Engineer: A proline flanked by cysteines marks one edge of this site, on a DUF4399 domain-containing protein from Betaproteobacteria. The binder is a nanobody, numbered sequentially along its chain.

Target: MKLLKHLLICFSLAIPTSSALAADAAADGSITITSPADGVVLKSAMGNKVDFDVHLSAKDNHVHIYVDNQKPIVYQDVGRCPCSVDLPDLTPGKHTIAVKEATSSHALTGIQSIVTVTVK

Starting nanobody: QVQLVETGGGLVQAGGSLRLSCAASGNIYRILAMGWYRQAPGKQRELVAAISNFGRIEYADSVQGRFTISRDNAKNAVYLQMNSLTPEDTAVYFCNALVRLENSPRKTYNYWGQGTQVTVSS

Predicted complex (target, then binder):
């Protein structure tokens, strides 16, 4: 259960004051890009997708999807993940694809997953 | 908590075939993806092939059409059939897995095997 997890985490690190609320919320969240595989070479500029699994650290959070740290795709339908989201067309060359958790006010929480791909 | 064990490496002549196997063991709740990376001397580790729990398969361009990745979910295993090998395929091949553990089923961990040498002679 999440409550037991909170108690166990606090005992390991011995930083009691600032970590009780924020650290427990961060410890509950995760994002995993399952495709593209890190380092893959993509054959097409078009039709690429990012597949990811997400465990939100707070229920009103959502994700931002970045290509090369540009203006993100804001994706709020994460209650039905695992998710697959269309990427914009990618120019030839190296790109980063990142899925990052954001609060309802669009502040990044630090929970993220990043892969690097190359488009031919 | 999880171990990946590669087998099937070795020495083969150009044009030959090898089949690599990797089995994951430990306190596995779920495997989200498995794959193969390789590293030749003086080069960075590169993706060879990957397969996700959605069944999406990805190959490096240099191996497309020659290598086939497959998996056996009952054995938590992934395989790489390598055909038409050339000396440029010589490398240490590493198994990789993205895993959810039984005691931490909401976190994903990235595991690597120790690697198996593949040497393709002319």
């Amino acid at each position: 259960m999440k409550l037991l997890k909170h108690l166990l985490i606090c005992f390991s690190l011995a930083i009691p004051t600032s970590s009780a609320l924020a650290a427990d919320a961060a410890a509950d969240g995760s994002i995993t890009i399952t495709s593209p595989a890190d380092g893959v070479v993509l054959k097409s500029a078009m039709g690429n997708k990012v597949d990811f699994d997400v465990h939100l650290s707070a229920k009103d959070n959502h994700v931002h999807i970045y290509v090369d740290n540009q203006k993100p795709i804001v994706y709020q339908d994460v209650g039905r993940c695992p998710c697959s989201v269309d990427l914009p067309d990618l120019t030839p060359g190296k790109h980063t694809i990142a899925v990052k958790e954001a609060t309802s006010s669009h502040a990044l929480t630090g929970i993220q997953s990043i892969v690097t791909v190359t488009v031919k | 908590q999880v171990q990946l064990v590669e087998t099937g490496g070795g020495l083969v002549q150009a044009g030959g075939s090898l089949r690599l196997s990797c089995a994951a063991s430990g306190n596995i709740y779920r495997i989200l993806a498995m794959g193969w990376y390789r590293q030749a001397p003086g080069k960075q580790r590169e993706l060879v092939a990957a397969i996700s729990n959605f069944g999406r398969i990805e190959y490096a361009d240099s191996v497309q059409g020659r290598f086939t990745i497959s998996r056996d979910n009952a054995k938590n295993a992934v395989y790489l059939q390598m055909n038409s090998l050339t000396p440029e395929d010589t490398a240490v091949y590493f198994c990789n897995a993205l895993v959810r553990l039984e005691n931490s089923p909401r976190k994903t961990y990235n595991y690597w095997g120790q690697g198996t040498q593949v040497t393709v002679s002319s």

Analyst: All structures and binding outcomes here are computer predictions, with nothing measured.

Engineer: What do E58D, Y59G and R100H do? Binder E58 hydrogen-bonds to target S35 and the A37 backbone, Y59 grazes target V40 and V41, and R100 forms a salt bridge with target D53.

Analyst: Predicted affinity increases, and this mutant becomes the baseline. D58 keeps those hydrogen bonds and also rests against target A37, so a shorter acid may fit this loop well. H100 only brushes target D53, which now pairs with binder R30. No mutation can be credited individually.

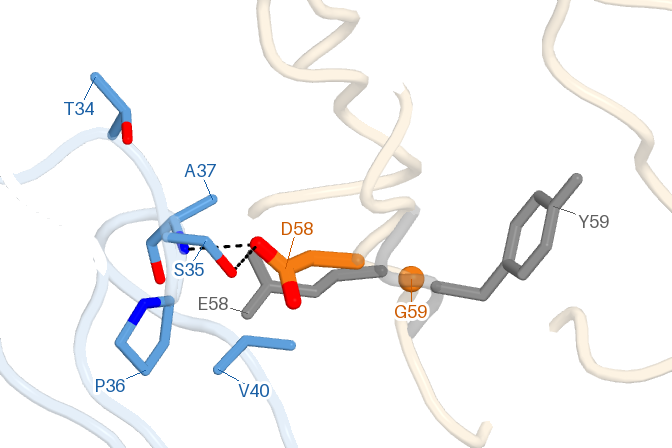
E58D and Y59G near target S35, A37 and V40, with old side chains gray, new ones orange and target residues blue. These views use one predicted model apiece and draw its polar contacts as dashes; a bond that most other predictions lack is treated as absent in the text.

Engineer: What about R30N, S52Y and Y109L? Binder R30 has that salt bridge, S52 lies against target T34, and Y109 has no lasting contact.

Analyst: They are predicted to destabilize the complex greatly, so the baseline stays. N30 loses the bridge, Y52 hydrogen-bonds to the target's A37 backbone, and the pose moves. Lost charge pairing or tyrosine's bulk could be responsible.

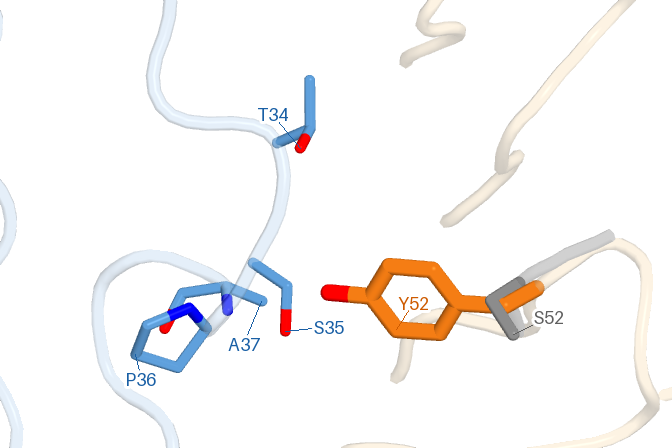
S52Y beside target T34, S35 and A37.

Engineer: And R56I, D58N and K107Y? Binder R56 lies on target S35 and pairs with D51. Binder D58 holds the target's S35 to A37 stretch, while K107 skims the region around target D28.

Analyst: Predicted affinity decreases sharply, and no reliable pose emerges. Removing the salt bridge is a plausible cause, though the mutations cannot be separated.

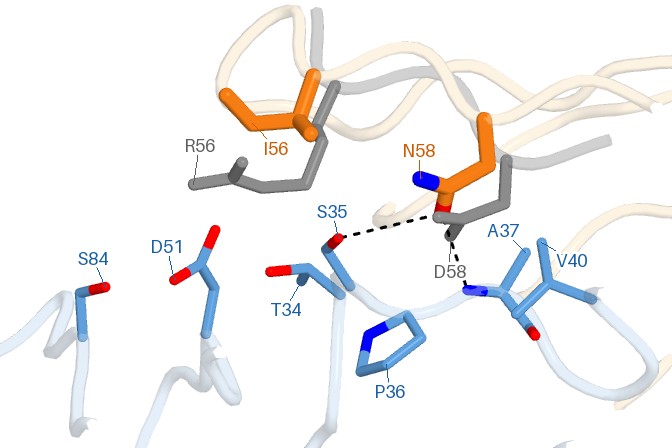
R56I and D58N with target S35, A37 and D51.

Engineer: How do A33K and R106N fare? Binder A33 grazes target T34. Binder R106 lies against target H55 and hydrogen-bonds to the target backbone at D28 and L56.

Analyst: This pair is expected to reduce affinity. K33 bonds to the target's T34 backbone and N106 to target H55, but the nanobody shifts, losing framework contacts with target A37, D38 and G39. The new bonds apparently do not make up for the rearrangement.

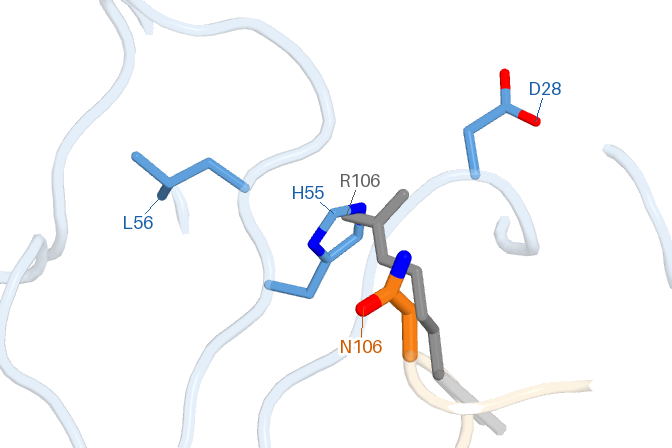
R106N near target D28, H55 and L56.

Engineer: Consider F54M and T108H. Binder F54 rests on target P82, the proline between the cysteines, and binder T108 hydrogen-bonds to target T32.

Analyst: The mutant is predicted to impair binding. Both replacements retain those contacts, and M54 also reaches target D51. However, the pose changes and binder R106 releases the target's D28 backbone, suggesting a poorer overall fit.

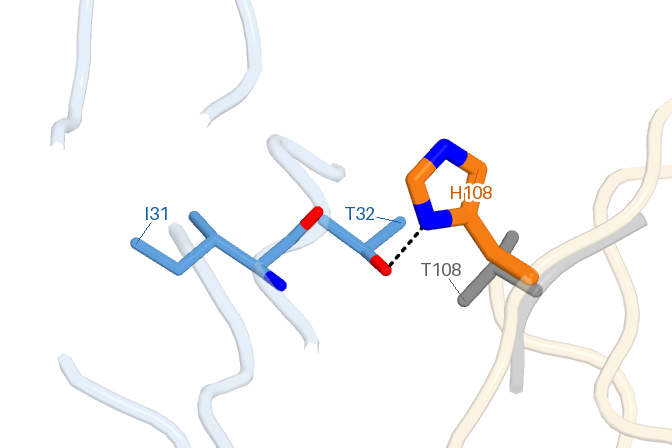
T108H beside target I31 and T32.

Engineer: What does D58N do alone? The binder's aspartate bonds to target S35 and the A37 backbone, and touches P36 and V40.

Analyst: It is predicted to destabilize the complex. N58 keeps the same partners in a shifted pose, so the contacts do not explain the loss. A charged carboxylate may accept those hydrogen bonds more strongly than a neutral amide.

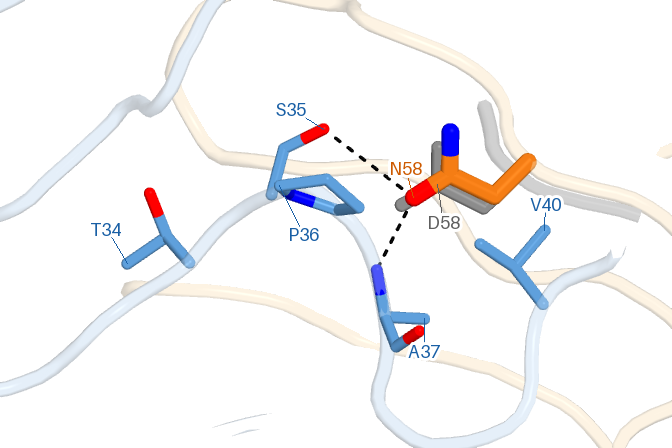
D58N with target S35, P36, A37 and V40.

Engineer: Take L32T, A33F and R56A. Binder L32 sits against target T32, A33 brushes target T34, and R56 pairs with target D51.

Analyst: A large drop in affinity is expected, and the model finds no convincing arrangement. Alanine cannot form the salt bridge, but the smaller threonine or the bulky phenylalanine may also contribute.

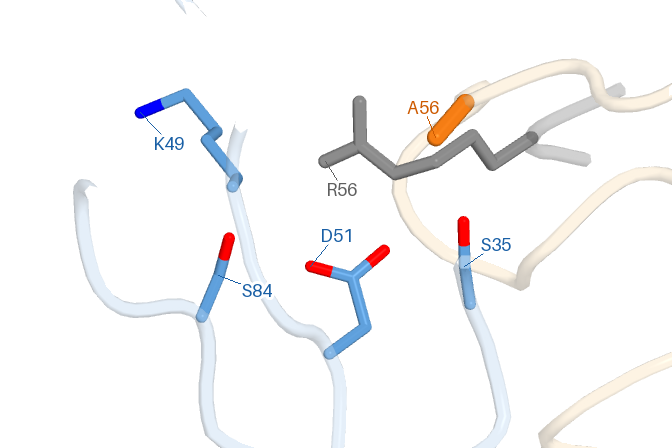
R56A near target S35, K49, D51 and S84.

Engineer: And T108V? Binder T108 both touches target T32 and hydrogen-bonds to it.

Analyst: Predicted affinity decreases. Valine has nearly the same shape and keeps the packing, but lacks a hydroxyl. The missing hydrogen bond probably accounts for the loss in this baseline.

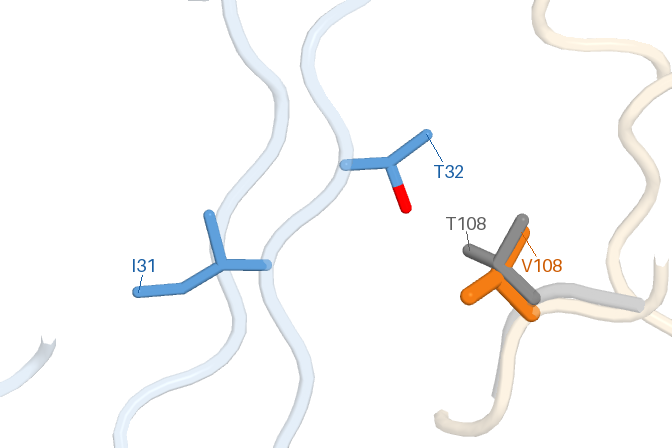
T108V beside target I31 and T32.

Engineer: What if L32V accompanies D58N? Binder L32 contacts target T32, and D58 bonds to target S35 and A37.

Analyst: Together they are predicted to impair binding severely, leaving no trustworthy pose. D58N alone is less damaging, so shortening the leucine seems to add a cost, at least in this combination.

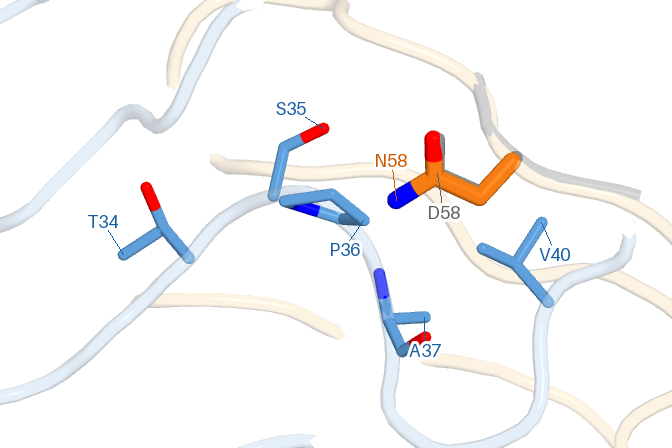
D58N by target S35, P36 and A37.

Engineer: What happens with R56D? The binder's arginine lies along target S35 and forms the salt bridge with D51.

Analyst: It is expected to reduce affinity drastically, with no dependable pose. A short acid replaces a long base facing the target's aspartate, probably turning attraction into repulsion.

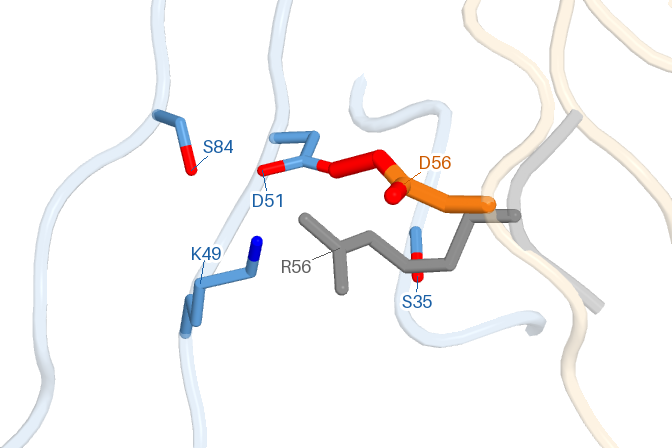
R56D with target S35, K49, D51 and S84.

Engineer: How about S52N? Binder S52 rests against target T34.

Analyst: This mutation is predicted to stabilize the complex and joins the baseline. N52 hydrogen-bonds to target T34 and D51, its amide apparently spanning strands that serine cannot link. Binder F54 also gains contact with target D51, C83 and S84, while some framework contacts disappear.

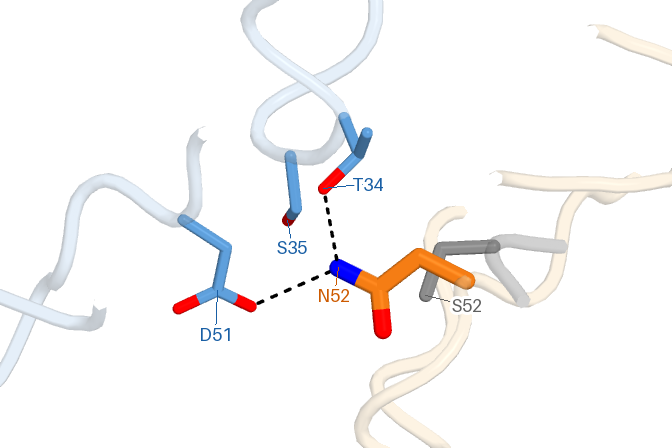
S52N near target T34, S35 and D51.

Engineer: Now take N52T, D58N and H100R. Binder N52 links target T34 and D51, D58 bonds to target S35 and A37, and H100 grazes target D53 and H55.

Analyst: Predicted affinity decreases steeply, and no credible pose remains, so the baseline is unchanged. Threonine may be too short to make the link, and D58N is already unfavorable alone in the earlier baseline. The part played by H100R is unclear.

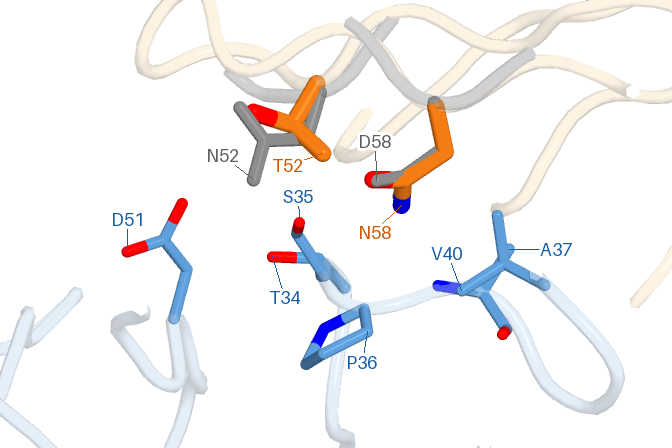
N52T and D58N with target T34, S35, A37 and D51.

Engineer: What of R30H, L32Y and D58M? Binder R30 pairs with target D53, L32 touches target T32 and D53, and D58 hydrogen-bonds to target S35 and A37.

Analyst: The combination is predicted to destabilize the complex markedly. H30 has no persistent contact, M58 lies against target P36 and V40 without the hydrogen bonds, and the pose moves. Y32 additionally reaches target T34, but extra packing seems a poor substitute for the lost polar contacts.

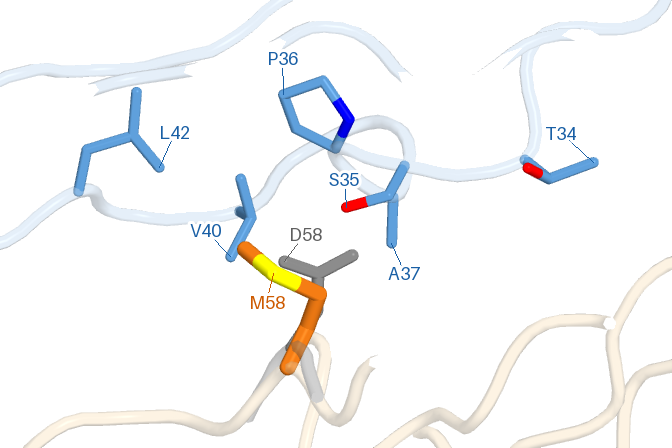
D58M beside target S35, P36, A37 and V40.

Engineer: And N53I with R106G? Binder N53 skims target T34 and P82. Binder R106 lies on target H55 and bonds to the target backbone at D28, S30 and L56.

Analyst: These are expected to enhance affinity, and both enter the baseline. G106 gives up those bonds, while binder I53 and R30 settle against target P82. Binder H100 now hydrogen-bonds to target D53, replacing the bridge from binder R30. At target T32, binder L32 loses its contact and T108 its hydrogen bond. Nonpolar cover for the proline may outweigh the losses, but neither mutation is isolated.

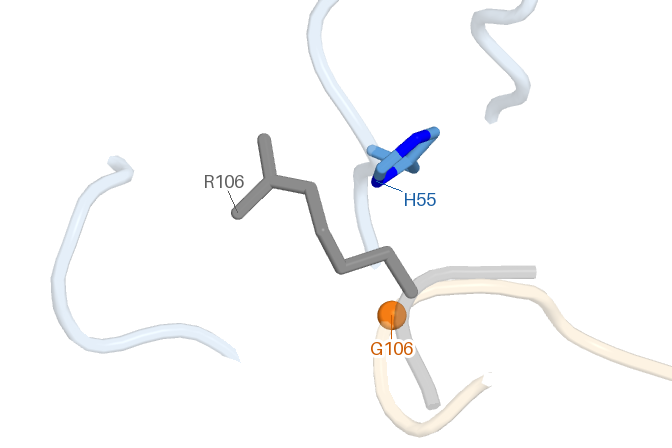
R106G near target H55.

Engineer: What does N52D do? The binder's amide bonds to target T34 and D51.

Analyst: It is predicted to impair binding. D52 keeps the bond to target T34 but loses the one to D51. Aspartate lacks the amide's hydrogen-bond donor and brings like charges together, which likely explains the result.

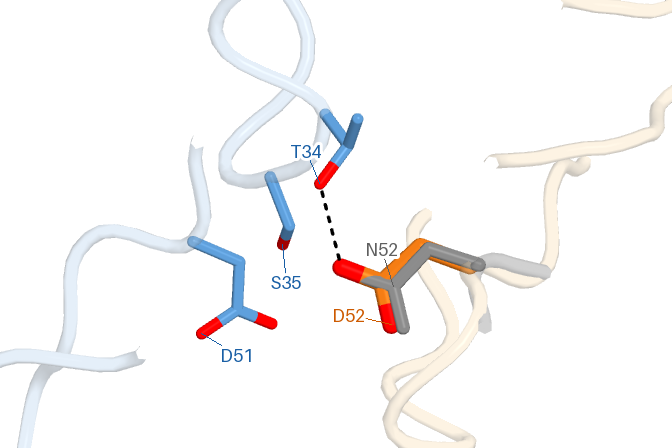
N52D with target T34, S35 and D51.

Engineer: And N52Q, starting from that same link between target T34 and D51?

Analyst: Affinity is expected to fall substantially, and the nanobody has no well-defined placement. Glutamine carries the same amide on a longer chain, so the space probably demands a particular length as well as suitable chemistry.

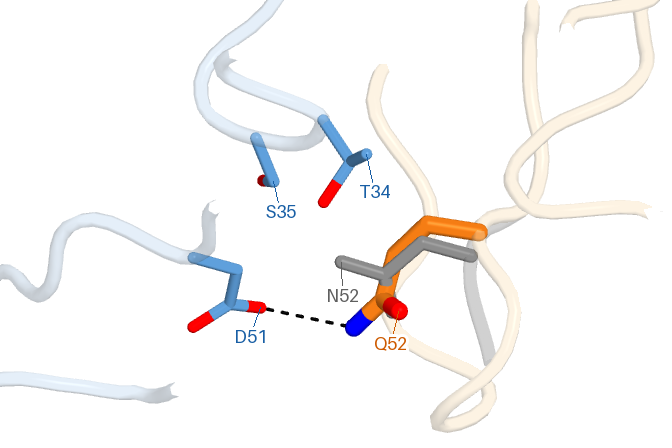
N52Q by target T34, S35 and D51.

Engineer: How do L32I and R56F fare? Binder L32 now rests on target D53. Binder R56 pairs with target D51, hydrogen-bonds to S84, and touches S35 and K49.

Analyst: They are predicted to reduce affinity greatly. I32 contacts target P82 instead, and F56 retains only target S35. An aromatic ring cannot supply arginine's charge or hydrogen bond, though the isoleucine may share the blame.

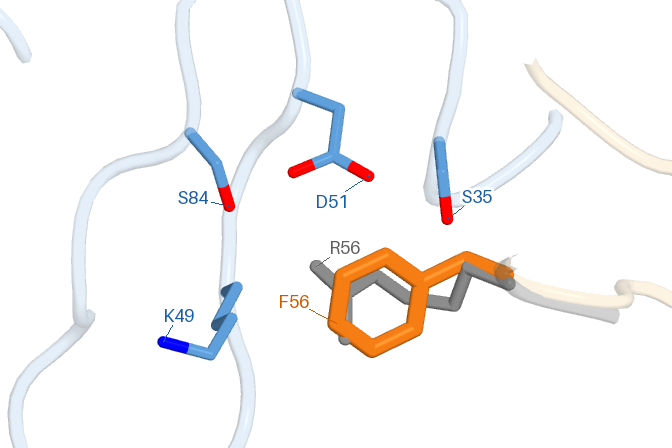
R56F near target S35, K49, D51 and S84.

Engineer: What about L32G, at the binder leucine lying against target D53?

Analyst: It is predicted to destabilize the complex considerably. G32 merely brushes target T34 and the pose shifts, even though binder R30 regains its bridge to target D53. Leucine's shape may fill the interface and support CDR1, while glycine leaves a gap and adds flexibility.

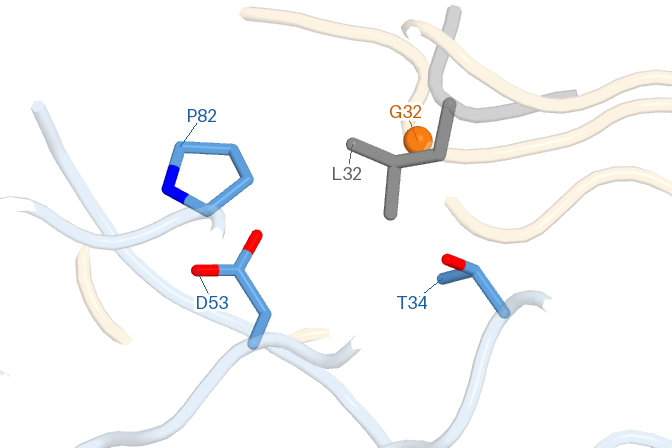
L32G with target T34, D53 and P82.

Engineer: Which design comes out best overall?

Analyst: The baseline carrying S52N, N53I, E58D, Y59G, R100H and R106G. It is predicted to improve binding greatly over the start, with a confidently modelled interface.

Final nanobody: QVQLVETGGGLVQAGGSLRLSCAASGNIYRILAMGWYRQAPGKQRELVAAINIFGRIDGADSVQGRFTISRDNAKNAVYLQMNSLTPEDTAVYFCNALVHLENSPGKTYNYWGQGTQVTVSS

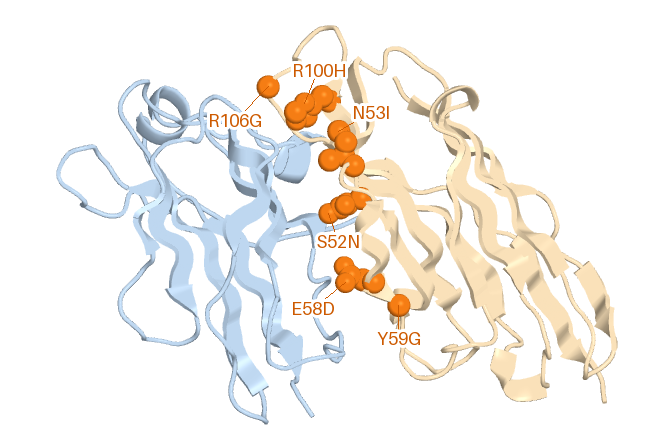
The whole final complex, with the target pale blue, the binder pale orange and side chains that differ from the start as orange spheres.

Engineer: So what does this target want from a binder?

Analyst: The predictions favor an interface centered on CDR2. Target D51 suits a long positive side chain, binder R56, alongside an amide of the right length, binder N52, which also reaches target T34. Target S35 and the A37 backbone suit the carboxylate of binder D58. Target P82 takes nonpolar packing from binder I53 and F54, although the evidence there comes from combined mutations.

Around that core, the predictions favor leucine at binder position 32 and threonine at 108. Binder H100 bonds to target D53, while binder D61 and K107 form salt bridges with target K120 and D28, respectively, none of them examined alone. The changes to avoid are acids facing target D51, a longer side chain at binder position 52, loss of charge at 56 or 58, and a smaller residue at 32.